User: The target is an SRPBCC domain-containing protein from Algoriphagus.

Target sequence: MNSSEEKIELTRIFEAPIGRVWEALVNPAEQKKWYFDFGPKWKLEVGQVFEWEAGDPAAKIWLHRGKINDVVNGRKLVHSWEYPGYIGYSILTWLLISQAPNRTELKLCHFFEVPFDPAIPALQKEQFEKGWNYIVNTSLMEYLEK

Starting minibinder: RRERRDRYPGISAEEFLARLAASLLANKDYAKKVEEIEAISDLREKIRAWFEFLKENFPAYAKALERLGERNAFFKEVLDEL

Here is the predicted structure of the unmutated complex.
């Protein structure tokens, strides 16, 4: 995991074809199994806005909002990441690079163009670092091993 | 809506400041200062006051304002004077 004041960057190699990794990332039926349920408005189309709820039910469930900003089919997905009503605005980039027919490099960059409020513990950058580490290095890894 | 962004689809400097003002008006330590800044009628002076306040109190948000200002000619002009 690489991190700077404004970015979280993570790189992981998966022993899977790039098309399989791409489908896991963008297909809602698969997303629900390792990532999030992005709701009925999820559509892989530039300009699409979608909202979803996630978080710790014992503390707070957060309404998230994303807007798809760029798609390179099979390789790249870029969308915004924000919490309606709260300060902060970020951009999440997923990039896939084929290393071999059954070997795919996944790169994630979460860029905090406007940092979330540091006074809110759940929105601190360290929480996103922990979250992305679990999502990519545990959840997606186990999903793709099936 | 009319403008397309290829690499940086981000929030405008104006929307950022509006969200920041709303957040800080709810914080008793800053509410009075934010009210003073938002009461400034001259837009150039208001942007300068925001930037100076953010540099002193929230350096990460001052940096964000500079970054967002690069995409807005008026903000860029004002911030470049500093």
């Amino acid at each position: 995991m690489n991190s700077s004041e404004e970015k979280i960057e993570l790189t992981r190699i998966f022993e899977a074809p790039i098309g399989r990794v791409w489908e896991a990332l963008v297909n809602p039926a698969e997303q629900k199994k390792w990532y999030f349920d992005f709701g009925p408005k999820w559509k892989l189309e530039v300009g699409q806005v979608f909202e979803w709820e996630a978080g710790d039910p014992a503390a707070k469930i957060w309404l998230h909002r994303g807007k798809i900003n760029d798609v390179v089919n099979g390789r790249k997905l870029v969308h915004s990441w924000e919490y309606p009503g709260y300060i902060g605005y970020s951009i999440l980039t997923w990039l896939l690079i084929s290393q071999a027919p059954n070997r795919t490099e996944l790169k994630l960059c979460h860029f905090f163009e406007v940092p979330f409020d540091p006074a809110i513990p759940a929105l601190q950058k360290e929480q996103f670092e922990k979250g992305w580490n679990y999502i990519v290095n545990t959840s997606l890894m186990e999903y793709l091993e099936k | 809506r009319r403008e397309r962004r290829d690499r940086y689809p981000g929030i405008s400097a104006e929307e950022f400041l509006a969200r920041l003002a709303a957040s800080l008006l709810a914080n008793k330590d800053y509410a009075k200062k934010v009210e003073e800044i938002e009461a400034i009628s001259d837009l150039r002076e208001k942007i300068r006051a925001w930037f100076e306040f953010l540099k002193e109190n929230f350096p990460a948000y001052a940096k964000a304002l500079e970054r967002l200002g690069e995409r807005n000619a008026f903000f860029k002009e004002v911030l470049d004077e500093l």

Reply: All structures and binding outcomes here are computed predictions, not measurements.

User: The first trial changes binder phenylalanine 16 to tyrosine and arginine 71 to isoleucine. What happens?

Reply: Phe16, in helix 1, rests against target Ile87 and Val114, while Arg71, in helix 4, forms a salt bridge with target Glu113. The variant ranks far lower than the starting design, which remains the parent, the best design so far. No reliable binding pose emerges. A hydroxyl in a nonpolar patch or the loss of the charge pair could be responsible.

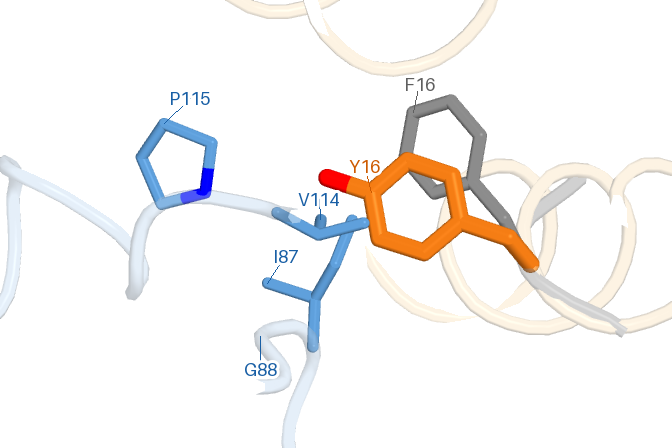
Phenylalanine 16 to tyrosine is overlaid on the parent's pose, with the old side chain gray, the new one orange, and target residues including Ile87 and Val114 blue. Only one of the repeated predictions is pictured each time, with dashes for its possible hydrogen bonds; some don't hold up in repeat predictions, and the text doesn't count them.

User: What about proline 9 to glutamate with serine 23 to arginine?

Reply: Pro9, in a loop, contacts target Asn69, and Ser23, in helix 1, grazes target Asp117. Predicted affinity is higher, so this becomes the parent. Glu9 forms a salt bridge with target Lys67, and Arg23 forms one with target Asp117 while lying against Ile87, which binder Phe16 and Leu20 no longer touch. Either new charge pair could account for the gain.

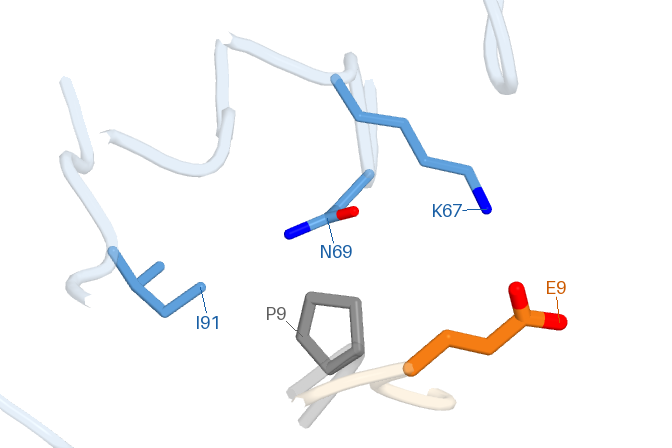
Proline 9 to glutamate is shown with target Lys67, Asn69 and Ile91.

User: And arginine 23 to leucine with leucine 68 to tyrosine?

Reply: Arg23 engages target Ile87 and Asp117, and Leu68, in helix 4, sits against target Glu113 and Val114. The pair is predicted to diminish binding sharply and is dropped. The binder's placement becomes uncertain. Leucine cannot keep the salt bridge, and tyrosine may be too bulky, but their effects cannot be separated.

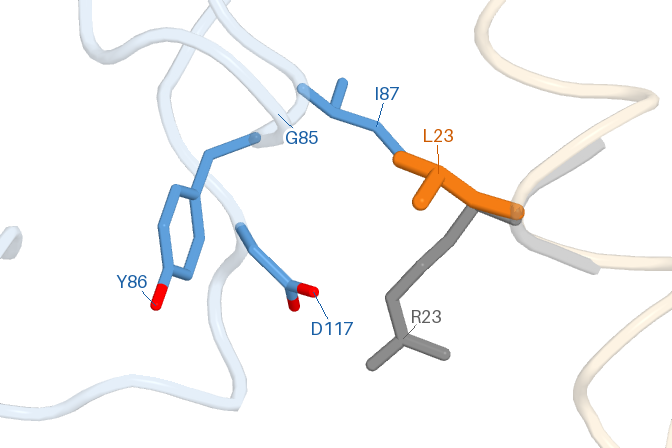
Arginine 23 to leucine is overlaid on the parent's pose near target Tyr86, Ile87 and Asp117.

User: How does arginine 67 to leucine fare?

Reply: Binder Arg67, in helix 4, pairs with target Glu6, leans on Phe111 and hydrogen-bonds to the Glu113 backbone. The variant greatly underperforms in silico, so arginine stays. There is no dependable pose, plausibly because leucine can supply neither the charge nor the side-chain hydrogen bond.

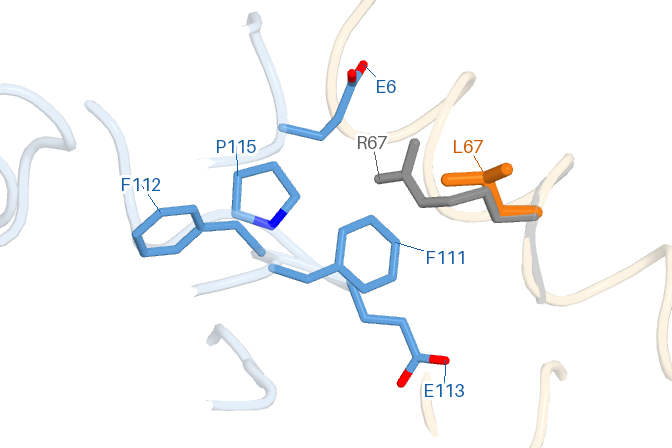
Arginine 67 to leucine is overlaid on the parent's pose near target Glu6, Phe111 and Glu113.

User: What does leucine 68 to valine do?

Reply: Leu68 touches target Glu113 and Val114. Predicted affinity is much higher with valine, which is carried forward. Val68 keeps only the Glu113 contact, and binder Leu20 replaces Arg23 against target Ile87. The smaller side chain may let the helices settle more comfortably, though the contacts alone do not explain so large a gain.

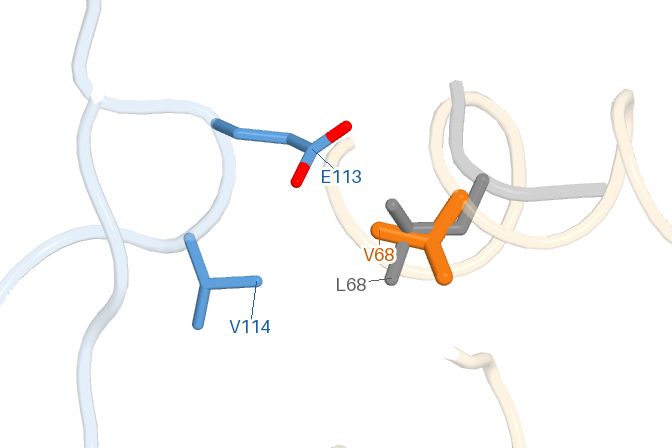
Leucine 68 to valine is shown with target Glu113 and Val114.

User: And phenylalanine 16 to methionine?

Reply: In this parent, Phe16 rests on target Val114. The substitution is predicted to boost binding and joins the parent. Met16 keeps that contact, and binder Arg23 returns to target Ile87. A flexible, nonpolar chain may fit this patch better than a rigid ring.

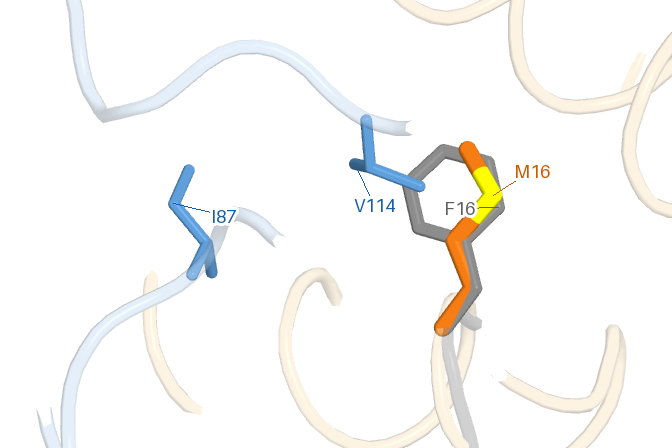
Phenylalanine 16 to methionine is shown with target Ile87 and Val114.

User: What comes of valine 68 to arginine?

Reply: Val68 lies against target Glu113. Arginine ranks far lower and is not kept. Despite the nearby negative charge, no convincing complex is predicted. The position probably lacks room for a long side chain, consistent with valine's advantage over leucine.

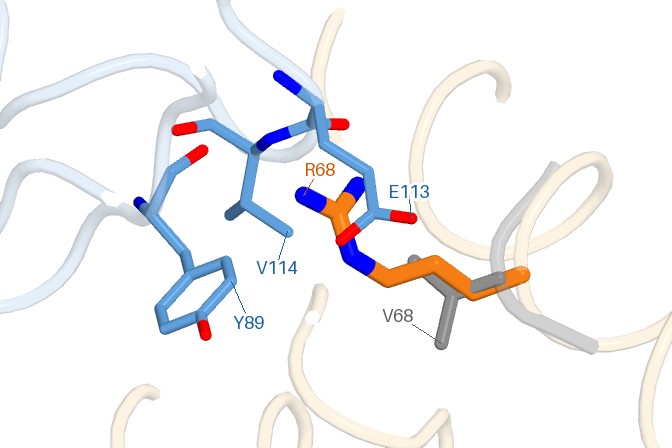
Valine 68 to arginine is overlaid on the parent's pose near target Tyr89, Glu113 and Val114.

User: How about glutamate 9 to asparagine with alanine 60 to glutamine?

Reply: Glu9 pairs with target Lys67 and makes backbone hydrogen bonds to Asn69 and Tyr89. Binder Ala60, in helix 4, just reaches target Pro115. This variant underperforms the parent in silico. Asn9 retains only the Tyr89 bond, and Gln60 settles against Pro115. Binder Tyr8 also loses target Phe111, and binder Tyr61 loses target Pro118. The missing salt bridge is a plausible cause, though this trial cannot isolate it.

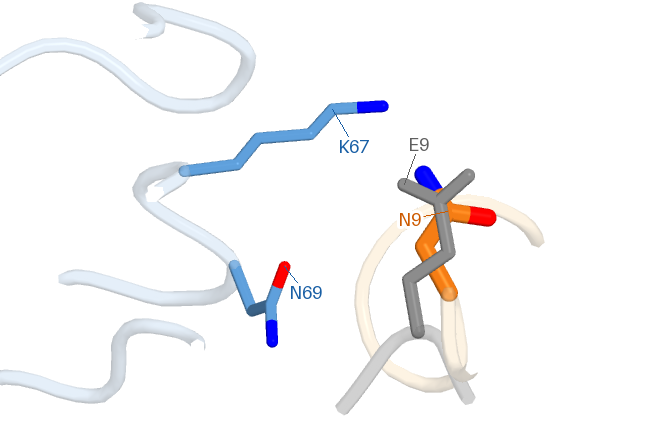
Glutamate 9 to asparagine is shown with target Lys67 and Asn69.

User: What if arginine 2 to glutamate accompanies glutamate 9 to asparagine?

Reply: Arg2, a loop residue, has no stable target contact, whereas Glu9 holds target Lys67, Asn69 and Tyr89. Predicted affinity is lower, and the parent stands. Glu2 finds no steady partner, Asn9 only brushes Asn69 and Tyr89, and binder Tyr8 loses target Phe111 and Glu113. This suggests a loosened loop.

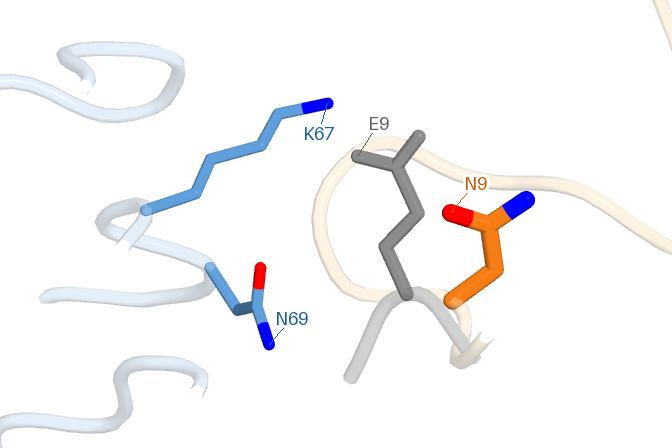
Glutamate 9 to asparagine appears beside target Lys67 and Asn69.

User: And alanine 60 to glutamine alone?

Reply: Ala60 makes only glancing contact with target Pro115. The variant ranks about level with the parent, so alanine stays. Gln60 contacts Pro115 more fully, to no evident benefit. This points to Asn9 as the liability when the two are combined.

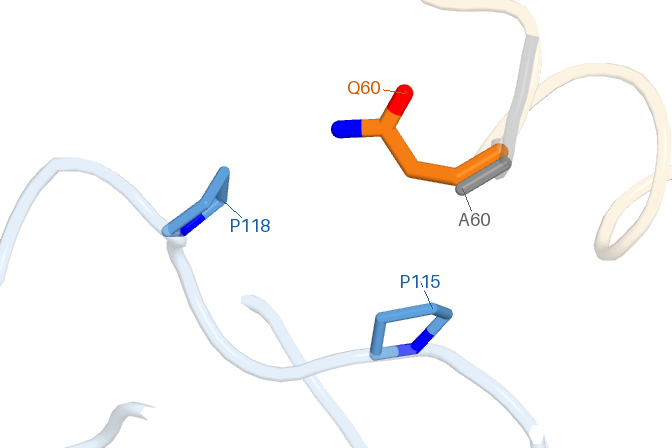
Alanine 60 to glutamine is shown with target Pro115 and Pro118.

User: What happens with arginine 7 to lysine and methionine 16 to glutamate?

Reply: Arg7, in the loop, skims target Asp70 and Val78, and Met16 rests on target Val114. Predicted affinity is far lower, and neither substitution is kept. No pose can be trusted. Placing a charge against nonpolar valine seems more costly than exchanging two positive residues, but neither is isolated.

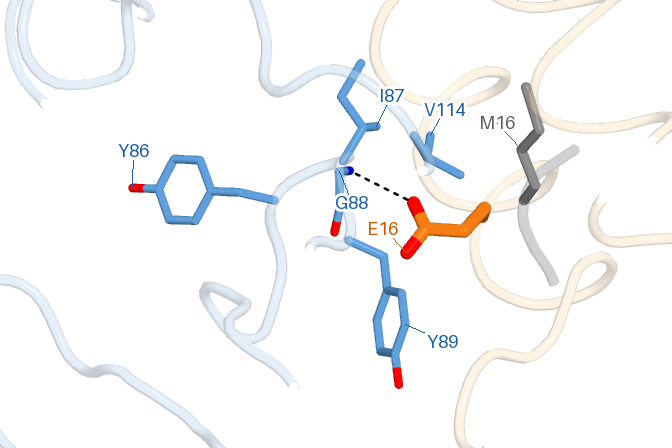
Methionine 16 to glutamate is overlaid on the parent's pose near target Ile87, Tyr89 and Val114.

User: How does glutamate 9 to asparagine do with lysine 33 to arginine?

Reply: Glu9 ties the loop to target Lys67, Asn69 and Tyr89, while binder Lys33, in helix 2, has no lasting target contact. The pair ranks lower than the parent. The pose shifts, Asn9 merely grazes target Glu113, and binder Tyr8 loses target Ile91, Phe111 and Glu113. Arg33 gains no partner, so the loop substitution is the likelier cause.

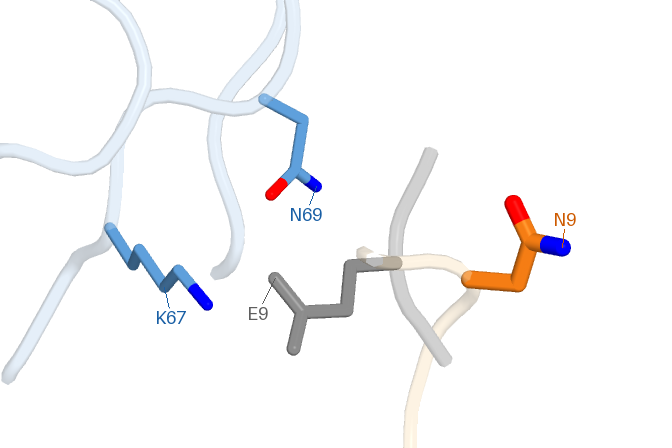
Glutamate 9 to asparagine is drawn near target Lys67 and Asn69.

User: What about glutamate 9 to asparagine by itself?

Reply: Glu9 has its salt bridge to target Lys67 and backbone bonds to Asn69 and Tyr89. Asparagine is predicted to diminish binding, so glutamate stays. Asn9 touches Lys67 and keeps the Tyr89 bond, but the salt bridge and Asn69 bond disappear, and binder Tyr8 leaves target Ile91 and Phe111. The negative charge probably helps hold the neighboring ring in place by anchoring the loop.

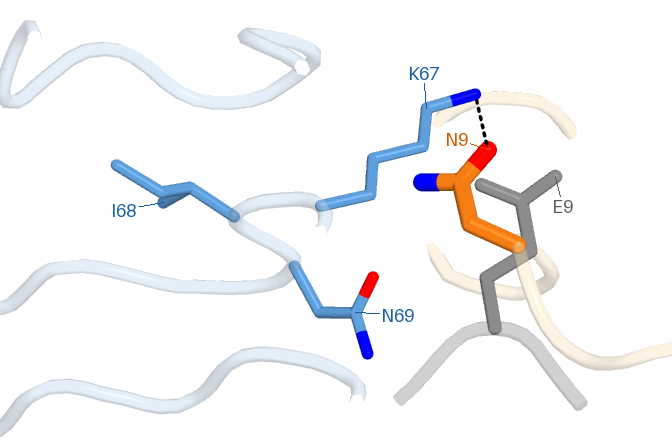
Glutamate 9 to asparagine is shown with target Lys67, Ile68 and Asn69.

User: And glutamate 9 to asparagine plus glutamate 45 to alanine?

Reply: Glu9 engages target Lys67, Asn69 and Tyr89, while binder Glu45, in helix 3, has no steady target partner. The combination underperforms in silico and is set aside. Asn9 touches and hydrogen-bonds to Asn69 and keeps the Tyr89 bond, Ala45 makes no stable contact, and binder Tyr8 loses target Phe111. A neutral hydrogen bond apparently cannot replace the charge pair.

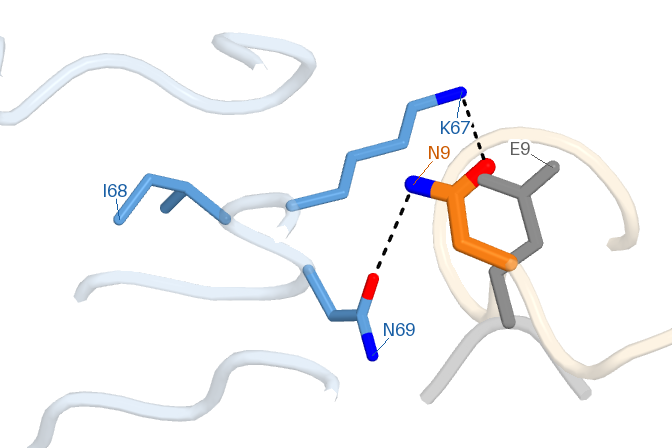
Glutamate 9 to asparagine appears beside target Lys67, Ile68 and Asn69.

User: What does glycine 10 to lysine do?

Reply: Gly10, in the loop, lightly touches target Tyr89 and Glu113. Lysine ranks far lower, leaving the parent unchanged. The prediction yields no well-defined pose. The loop may need a backbone shape that favors glycine, or there may be no space for a long side chain.

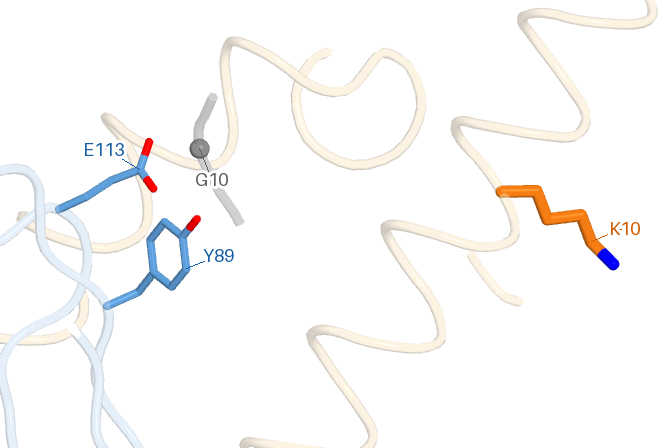
Glycine 10 to lysine is overlaid on the parent's pose near target Tyr89 and Glu113.

User: How about glutamate 77 to lysine?

Reply: Glu77, in helix 5, makes no persistent contact with the target. Predicted affinity is lower, so glutamate is retained. Lys77 makes none either, yet hydrogen bonds are lost from binder Tyr8 to target Glu113 and from binder Glu9 to target Asn69. The contacts do not explain this distant effect.

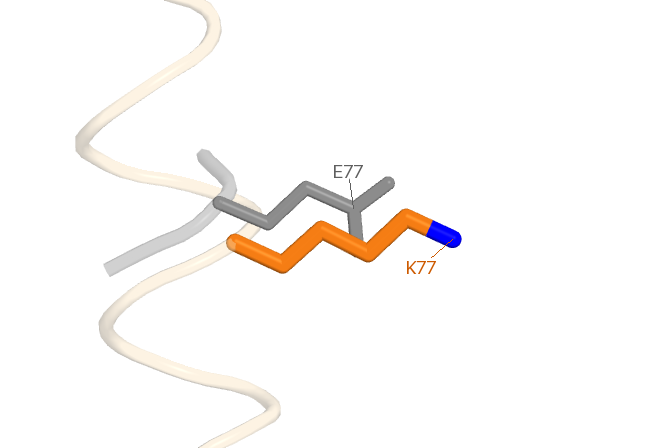
Glutamate 77 to lysine is shown with no target residue close enough to draw.

User: And arginine 7 to leucine with valine 68 to aspartate?

Reply: Arg7 brushes target Asp70 and Val78, and Val68 sits against target Glu113. Together they are predicted to diminish binding greatly, and both substitutions are dropped. The binder has no reliable placement. Asp68 may be repelled by Glu113, although losing Arg7 could also contribute.

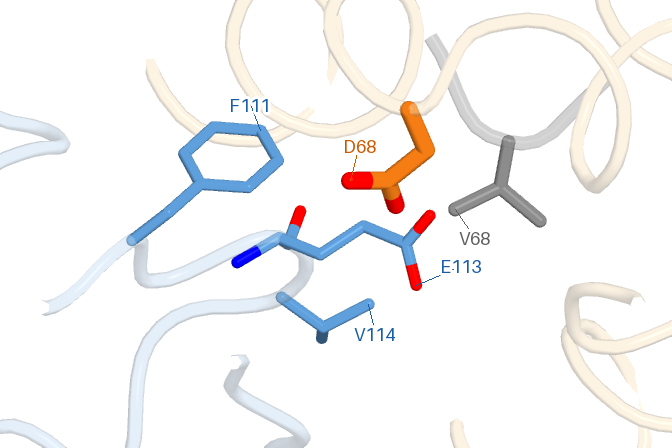
Valine 68 to aspartate is overlaid on the parent's pose near target Phe111, Glu113 and Val114.

User: What comes of glutamate 9 to aspartate with isoleucine 11 to leucine?

Reply: Glu9 holds target Lys67, Asn69 and Tyr89. Its loop neighbor Ile11 lies on target Tyr89 and makes a backbone hydrogen bond to Glu113. Predicted affinity is essentially unchanged, and the parent stays. Both new residues preserve these interactions, and Asp9 also nestles against Asn69. Since aspartate resembles asparagine in size, charge appears to matter more than length at position 9.

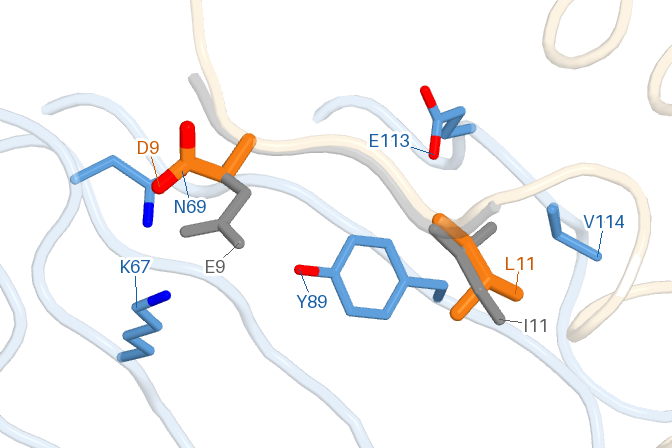
Glutamate 9 to aspartate and isoleucine 11 to leucine are shown with target Lys67, Asn69, Tyr89 and Glu113.

User: How do aspartate 6 to asparagine and tyrosine 8 to tryptophan fare?

Reply: In the binder's loop, Asp6 grazes target Lys76, while Tyr8 rests on target Ile91 and Phe111 and hydrogen-bonds to Glu113. The variant ranks lower and is not kept. Asn6 has no steady contact, Trp8 lies against target Asn69 and Ile91, and binder Glu9 loses its salt bridge and backbone bonds. The larger ring may displace the loop, though a role for Asn6 cannot be excluded.

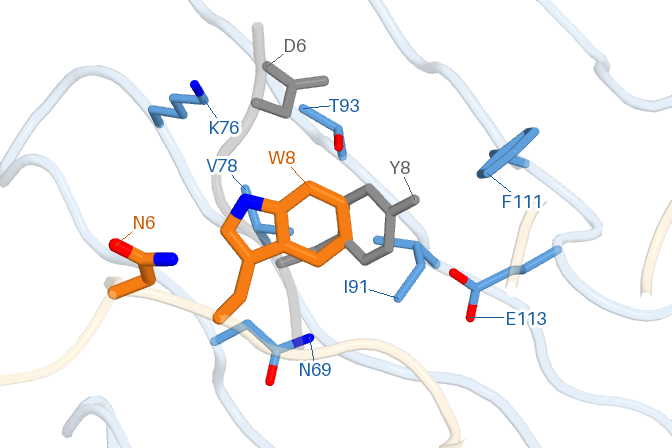
Tyrosine 8 to tryptophan and aspartate 6 to asparagine are shown with target Asn69, Lys76, Ile91, Phe111 and Glu113.

User: Which design is best overall?

Reply: It combines proline 9 to glutamate, phenylalanine 16 to methionine, serine 23 to arginine and leucine 68 to valine. It ranks far higher than the start, with a confidently predicted interface.

Final sequence: RRERRDRYEGISAEEMLARLAARLLANKDYAKKVEEIEAISDLREKIRAWFEFLKENFPAYAKALERVGERNAFFKEVLDEL

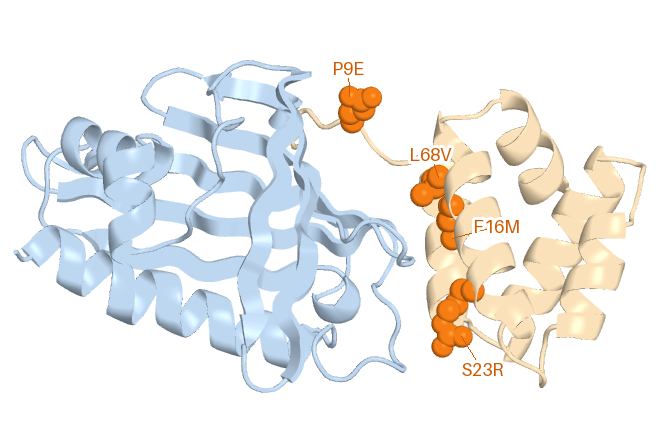
The final complex shows the target in pale blue, the binder in pale orange, and side chains that differ from the start as orange spheres.

User: What does this target want from a binder?

Reply: The predictions favor nonpolar contact with target Ile87, Val114 and Pro115, supplied by binder Met16, Leu20, Tyr61 and Ala64, plus a compact, uncharged Val68 against target Glu113. Around these they favor complementary charges: an acidic residue at binder position 9 for target Lys67, and binder Arg19, Arg23, Arg67 and Arg71 for target Glu82, Asp117, Glu6 and Glu113, respectively. Of these arginines, only Arg67 is tested alone, and the roles of Arg19, Leu20, Tyr61 and Ala64 rest solely on modelled contacts.

In the binder's loop, the predictions favor tyrosine at 8, glycine at 10, and isoleucine or leucine at 11. They disfavor asparagine at 9, lysine at 10 or 77, leucine at 67 and bulk at 68. Paired substitutions also suggest, less firmly, avoiding tryptophan at 8, polar groups at 16, nonpolar replacements at 23 or 71, and negative charge at 68.